Side-chain swaps in a minibinder against an FeS cluster biogenesis protein

The target, an FeS cluster biogenesis domain-containing protein from Bombilactobacillus mellifer, or possibly one domain of it: MTGQLFFRPEVAQRIQKAQKPGCVLVLDFEDGSGPFNQQALSCSFDVNFSLLVVPVQSVTTAYPLVVTSNLGPVYTKNNTKLYLDSTIVFQQPPHTRTIRMQNDSGMISGNIPLRVIKTAAKPD

The starting design, a helical minibinder of 88 residues: SKELMENFVEAIRGASERVTRILTYRFLLKAFMMGLGGLSKDEIKSILKEFMIKKGYSKKEYEEKSRWIDKYVDKDYEEVKAEVKALQ

Predicted complex (target, then binder):
């Protein structure tokens, strides 16, 4: 239970229900880079993370770091290591569907999405 | 851009050393992704210090943040520059 990331039971159950054969878990720092980025590159210093369940073949060099968790390996960007001075805990507060992300220094993000990236209908 | 510099110096005002390190890394990443990779370490440091003066930093906080910016730009500049090039 001393991995770099820890998913509390409610969050872990949601991730596990979303898992499919051939998919991996990605922690995406929405910094304007990478194939799953939904936010334009901006001058804002707000912190935005997403949890992604994606086909393993879709993981690119944008996610070169592999970190440990209670759900196994998680791919992430190098800049995520800035927040790994202590274990990052993911939890769902009571009476919410939001996922909160925090470490020993405090809250990192109060609400992160869990996104499931579907495979294309048919690759060429 | 001027907005990136302004937002950065306001974000680090009153921030701890840990937070300043994090924001300096994120500043470098954004700057290089926006095409500012031609600026040297020393140019970046000088520009940020000019913006701290422009934004009215006290002498004490200016000196403190200048030391941290110098330290963390020196520490992280090459790693971030290489990481951005690898993404392109």
């Amino acid at each position: 239970m001393t991995g770099q990331l820890f998913f509390r039971p409610e969050v872990a159950q949601r991730i596990q229900k979303a898992q499919k054969p051939g998919c991996v878990l990605v922690l995406d720092f929405e910094d304007g880079s990478g194939p799953f980025n939904q936010q334009a590159l901006s001058c804002s210093f707000d912190v935005n993370f997403s949890l992604l369940v994606v086909p393993v073949q879709s993981v690119t060099t944008a996610y070169p770091l592999v970190v440990t968790s209670n759900l196994g390996p998680v791919y992430t960007k190098n800049n995520t290591k800035l927040y790994l001075d202590s274990t990052i805990v993911f939890q769902q507060p009571p009476h919410t569907r939001t996922i909160r992300m925090q470490n020993d220094s405090g809250m990192i993000s109060g609400n992160i999405p869990l996104r499931v990236i579907k495979t294309a209908a048919k690759p060429d | 851009s001027k907005e990136l510099m302004e937002n950065f110096v306001e974000a680090i005002r009153g921030a701890s050393e840990r937070v300043t390190r994090i924001l300096t890394y994120r500043f470098l990443l954004k700057a290089f992704m926006m095409g500012l990779g031609g600026l040297s370490k020393d140019e970046i440091k000088s520009i940020l210090k000019e913006f701290m003066i422009k934004k009215g930093y006290s002498k004490k906080e200016y000196e403190e943040k200048s030391r941290w910016i110098d330290k963390y730009v020196d520490k992280d500049y090459e790693e971030v520059k290489a990481e951005v090039k690898a993404l392109q």

The site was made largely of loops. One target loop ran from L41 through S42, C43 and S44 to F45, with F29, D31, G32 and S33 nearby. A helical patch supplied N78, N79, K81, L82 and Y83, and further loops added A62, D85 and S105. The binder's first two helices gathered around target F45, its second helix also reached across the rest of the site, and its fourth touched target A62, N78 and K81.

All structures and outcomes here were computed, and none has been tested at the bench. Each variant was compared with the parent sequence, meaning the best design up to that point. Swaps always refer to binder residues.

R26Q, in the second helix, ranked higher than the starting design. Arginine had lain against target F29 and F45 and hydrogen bonded to the backbone of target F45 and D46. Glutamine kept the aromatic packing without those bonds, and binder R21 came to rest on target L82. A shorter, neutral side chain may be easier to accommodate beside aromatic rings. This variant became the parent sequence.

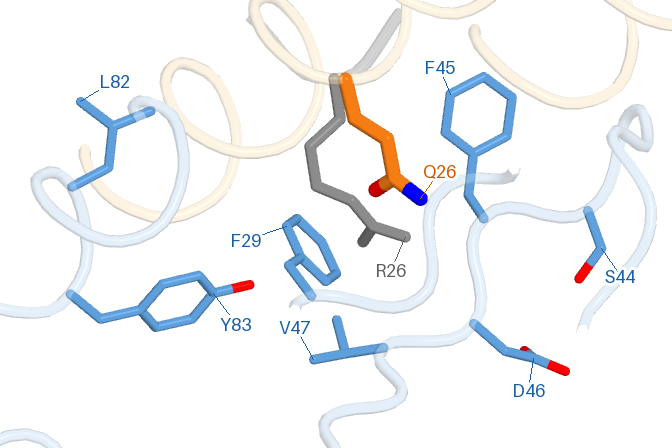
R26Q near target F29, F45, D46 and Y83, with the old side chain in gray, the new one in orange and target residues in blue. Throughout, dashed lines are the polar contacts of just the one model drawn; the text counts only contacts that most of the models share.

L29F+G37K was predicted to bind far worse. Binder L29 had rested on target D31, while G37 sat in a loop with no lasting target contact. The variant could not be placed on the target with confidence. A bulky ring may suit the acidic D31 poorly, or the loop may have needed glycine's flexibility, but the two swaps could not be judged separately.

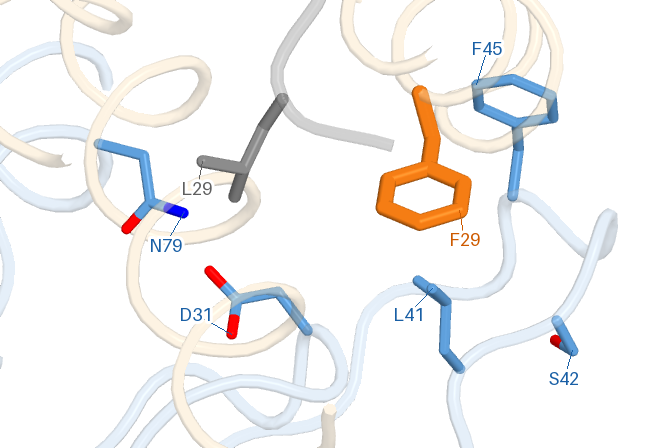
L29F beside target D31, L41 and N79, with the variant overlaid on the earlier design's pose.

V73A+D76Y, both in the fourth helix, made a better predicted binder. Neither original residue had held a steady contact with the target. A73 still had none, and Y76 only grazed target L82. Elsewhere, binder Q26 gained a hydrogen bond to target Y83, while binder R21 and I22 lost their packing on L82. The benefit may have come from a small resettling of the helices, and neither swap can take the credit alone. Both were carried forward.

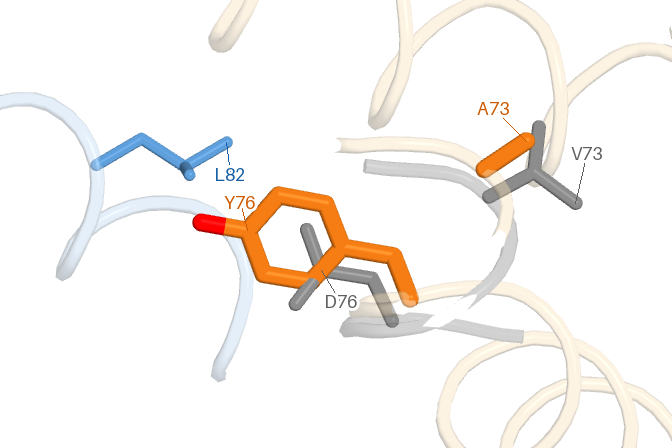
V73A+D76Y, shown with target L82.

R18I ranked lower. At this position early in the second helix, arginine had formed a salt bridge with target D85 and had both hydrogen bonded to and packed against target S105. Isoleucine, which offers neither charge nor a side-chain donor, merely brushed S105. Binder R21 took over the salt bridge, apparently without making up the loss.

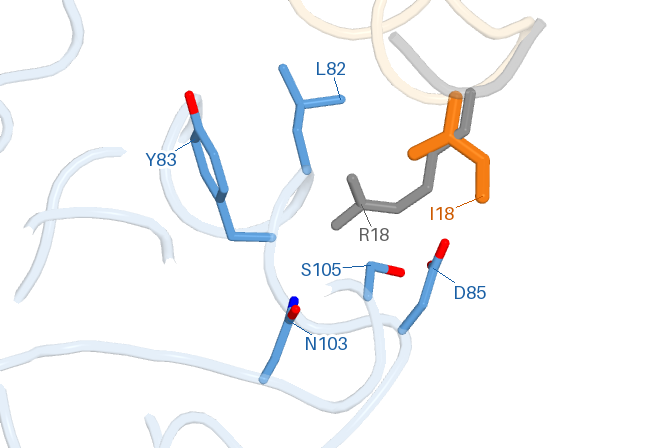
R18I with target D85, N103 and S105.

The more conservative R18K was also predicted to bind worse. Lysine preserved the salt bridge to target D85 and the hydrogen bond to target S105, but lost the packing against that serine. Together, the two swaps suggested that positive charge alone was not enough, and that arginine's broad, flat guanidinium group fitted this spot better.

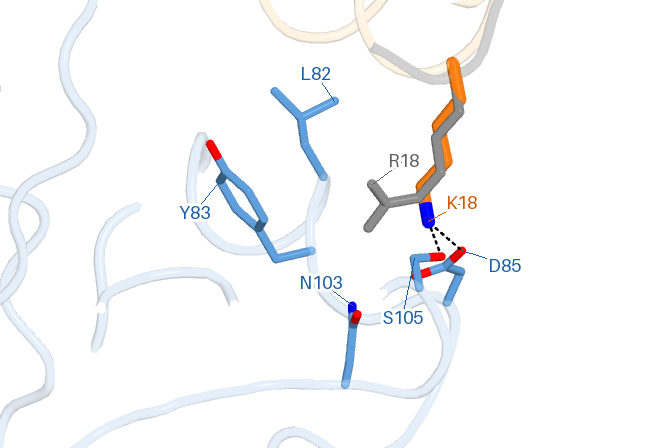
R18K with target D85, N103 and S105.

K30T gave a much poorer predicted binder. From the second helix, lysine had laid its carbon chain against target F45 and hydrogen bonded to the backbone of target S42 and S44. Threonine, probably too short to do either job, only skimmed target L41 and S42. Binder M33 and M34 also lost their respective contacts with target G32 and S42.

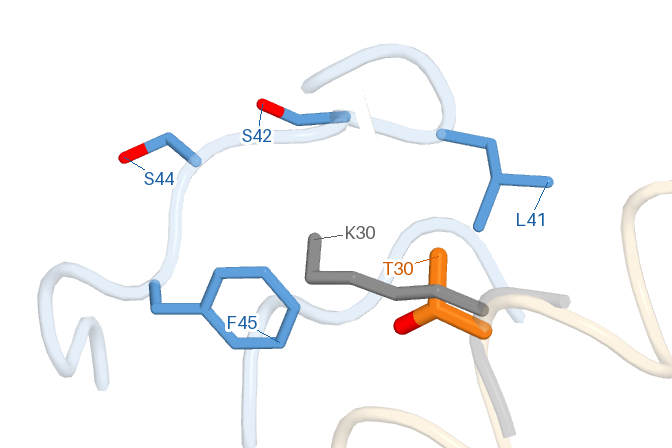
K30T beside target L41, S42, S44 and F45.

With K30Y, the design ranked lower. Tyrosine packed against target D31, L41 and F45 and kept the bond to the S44 backbone, but not the one to S42. Binder A11 gained contact with F45, whereas binder M33 came away from target G32 and S33, and binder M34 from target S42. The ring seemed to replace part of lysine's role while disturbing its neighbors.

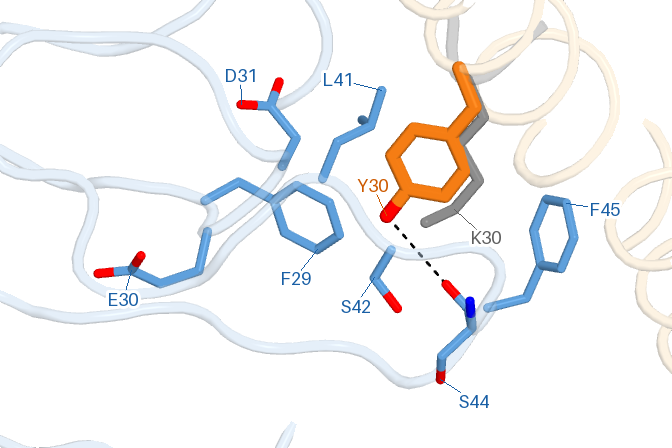
K30Y among target D31, L41, S42, S44 and F45.

K30Q was predicted to bind far worse. No reliable binding pose emerged, so there were no new contacts to compare with lysine's hold on target S42, S44 and F45. Glutamine can donate hydrogen bonds, but it is shorter and uncharged. The position seemed to need a long, flexible chain that could deliver a charged tip to the loop's backbone.

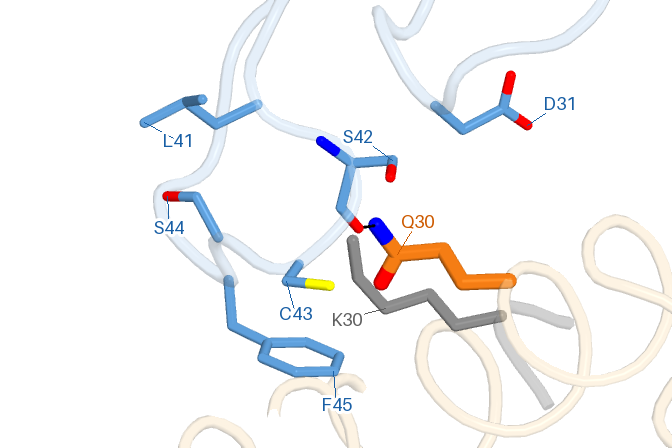
K30Q with the target loop from L41 to F45.

L4I, in the first helix, produced a poorer predicted binder. Both leucine and isoleucine packed against target C43 and F45, so the contacts did not explain the drop. Isoleucine branches closer to the backbone, which could alter the fit or make the helix less comfortable.

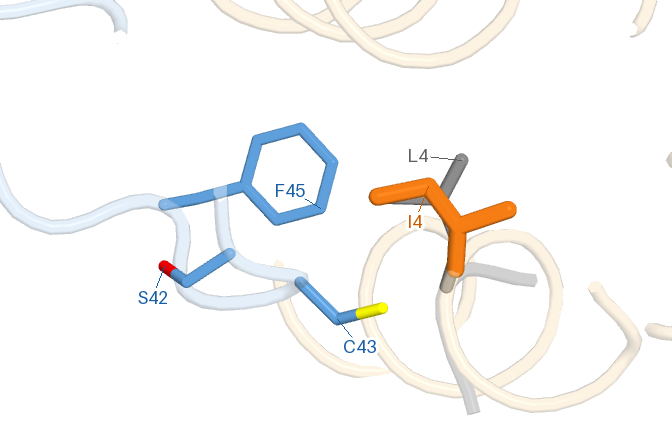
L4I near target S42, C43 and F45.

Y25F+M33S, both in the second helix, ranked far lower. Phenylalanine kept tyrosine's packing on target N79 and L82. Methionine had covered target G32, S33 and L41, but the small serine reached only L41. That lost coverage was the more visible cause, although a cost from removing the tyrosine hydroxyl could not be excluded.

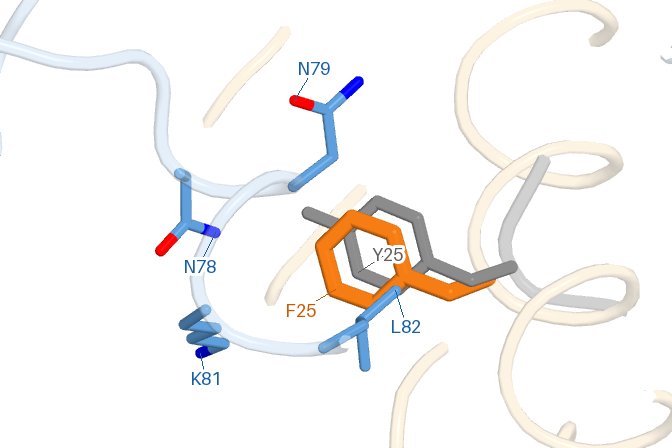
Y25F with target N78, N79, K81 and L82.

L23F+K30L was a far poorer predicted binder. Binder L23 and K30 had both lain against target F45, and the variant had no dependable pose. Leucine cannot make lysine's hydrogen bonds to the target backbone, so the result agreed with the other swaps at position 30. Whether phenylalanine at 23 added crowding remained unknown.

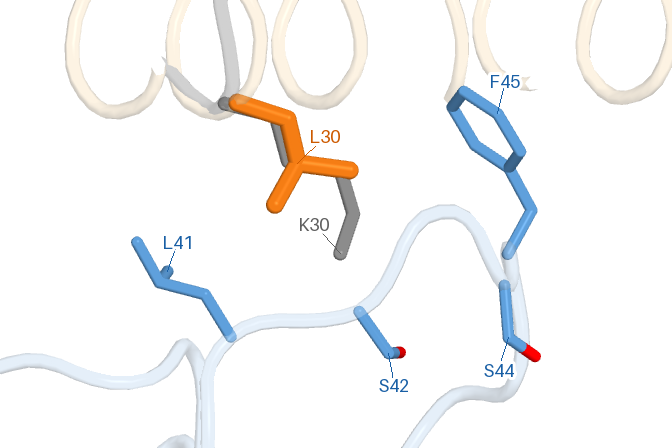
K30L beside target L41, S42, S44 and F45.

L29K was predicted to bind better. Leucine had simply rested on target D31. Lysine kept that packing and added a salt bridge to D31 and a hydrogen bond to target S33, while binder K30 gained packing on target L41 and binder Y76 settled onto target L82. A chain with a positive tip plausibly suited this acidic, polar patch better than a purely hydrophobic one. The swap joined the parent sequence.

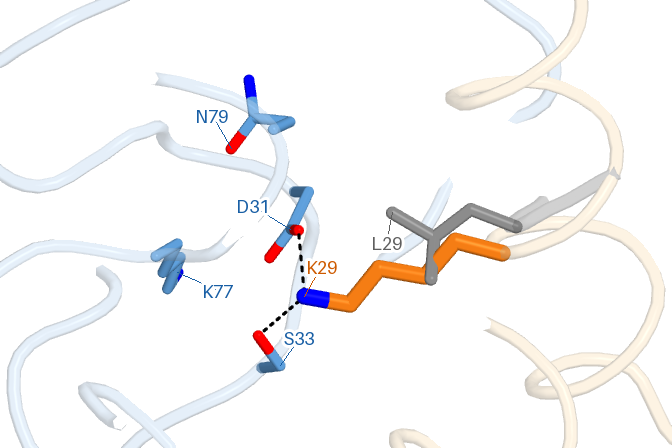
L29K with target D31, S33, K77 and N79.

R21P+K60E ranked far lower. Binder R21, in the second helix, had only lightly touched target L82, and K60, in the fourth, had no stable target contact. The variant could not be confidently positioned. Proline lacks the backbone hydrogen that a helix relies on, so it may have distorted the main binding helix, though this pair alone could not establish that.

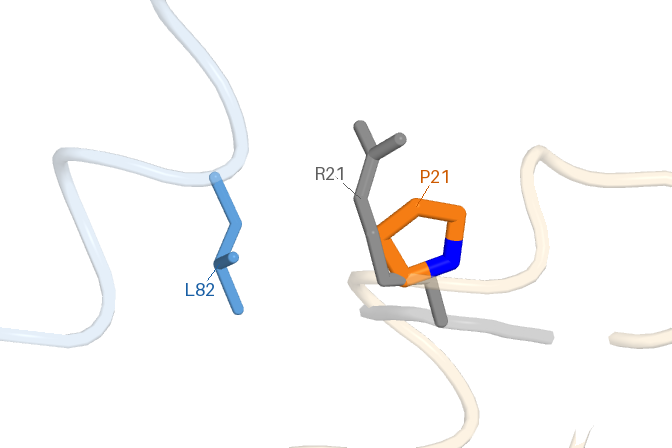
R21P near target L82, with the variant superimposed on the earlier design's pose.

F51Y+E61Q left the ranking about where it was. These positions, in the third and fourth helices, made no sustained contact with the target before or after. Adding a hydroxyl and removing a charge away from the interface appeared to matter little, and the parent sequence was retained.

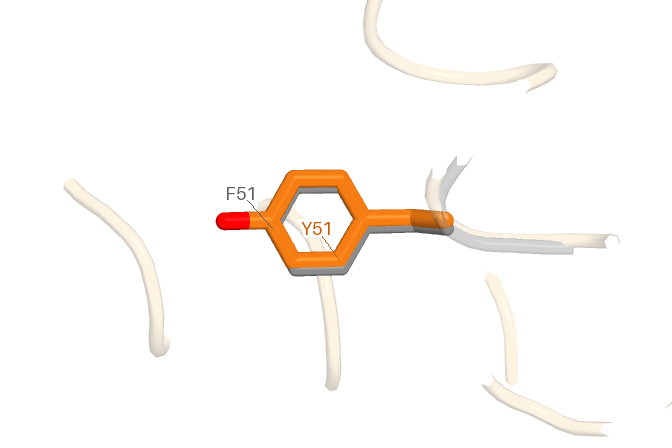
F51Y, with no target residue close enough to be drawn.

E17P+L36M was predicted to bind about as well as the parent sequence and was not adopted. Neither position engaged the target steadily, with old or new side chains. L36 lay in a loop and E17 near the start of the second helix. Proline is often tolerated in a helix's first turn, which may explain the contrast with the variant carrying R21P.

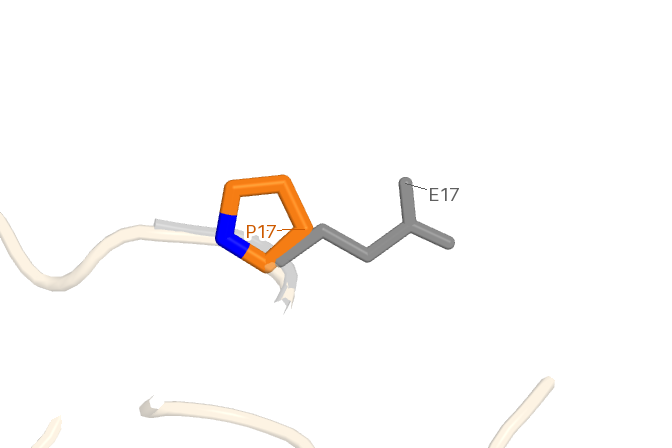
E17P, with no target residue near enough to show.

V19M made no clear difference to the ranking and was set aside. Although it sat next to binder R18, neither valine nor methionine kept up a contact with the target. Lying on the main binding helix did not by itself make a position part of the interface.

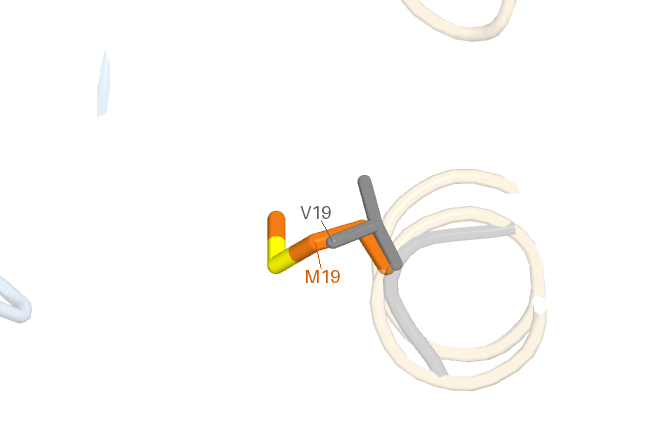
V19M, with no target residue within drawing range.

N7F, in the first helix, ranked about level with the parent sequence. Asparagine had hydrogen bonded to the backbone of target C43 and packed on target F45. Phenylalanine gave up the bond but lay against target C43, S44 and F45, and binder A11 also met F45. The added packing may have roughly balanced the lost bond. N7 stayed.

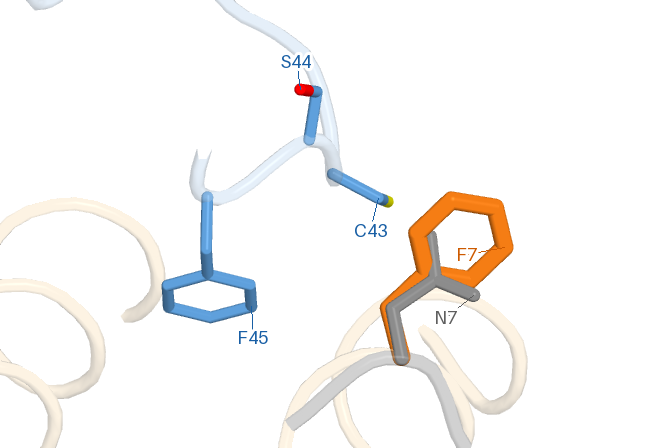
N7F against target C43, S44 and F45.

K60E on its own was neither a better nor a poorer predicted binder, and it was not kept. Neither side chain made a lasting target contact. Because this charge reversal was tolerated in the same parent sequence, the large drop with R21P+K60E most likely came from the proline.

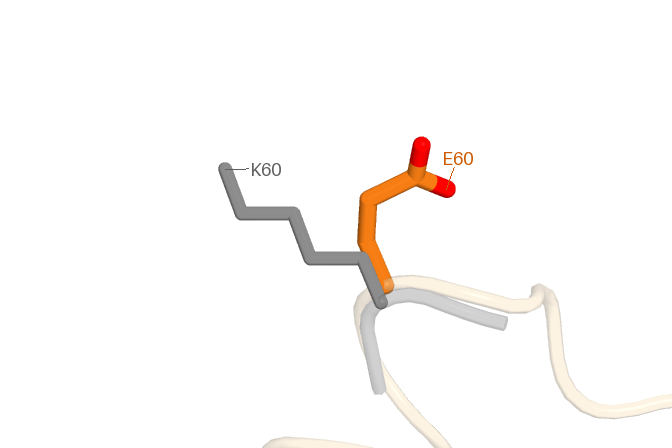
K60E, with no target residue close enough to appear.

The best design overall carried R26Q+L29K+V73A+D76Y. It ranked far higher than the starting design, and its interface was predicted with confidence.

Its sequence: SKELMENFVEAIRGASERVTRILTYQFLKKAFMMGLGGLSKDEIKSILKEFMIKKGYSKKEYEEKSRWIDKYADKYYEEVKAEVKALQ

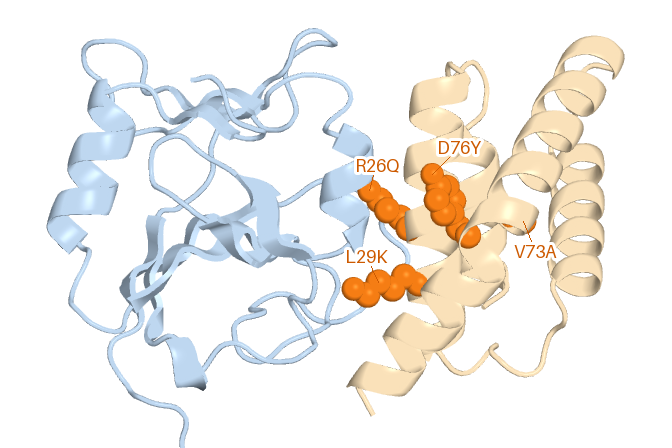
The whole final complex, with the target in pale blue, the binder in pale orange and the side chains that differ from the start as orange spheres.

For this target, the predictions favored a hydrophobic cradle around target F45, supplied by binder L4, F8, L23 and F27, with well-placed polar groups alongside. They favored lysine at binder position 30 to reach the backbone of target S42 and S44, lysine at 29 to pair with target D31 and S33, and arginine at 18 for target D85 and S105. Glutamine was preferred to arginine at 26, beside target F29, F45 and Y83, while position 7 accepted either asparagine or phenylalanine. Binder M33 and M34 covered the loops around target L41, and binder I22, Y25 and Y76 covered target L82, although the evidence for individual side chains there was weaker.

The predictions argued against replacing binder K30 or R18, even with chemically related residues, and against isoleucine at position 4. Less directly, they discouraged shortening M33 or placing proline within the body of the second helix. Swaps at positions that never touched the target generally offered little predicted gain.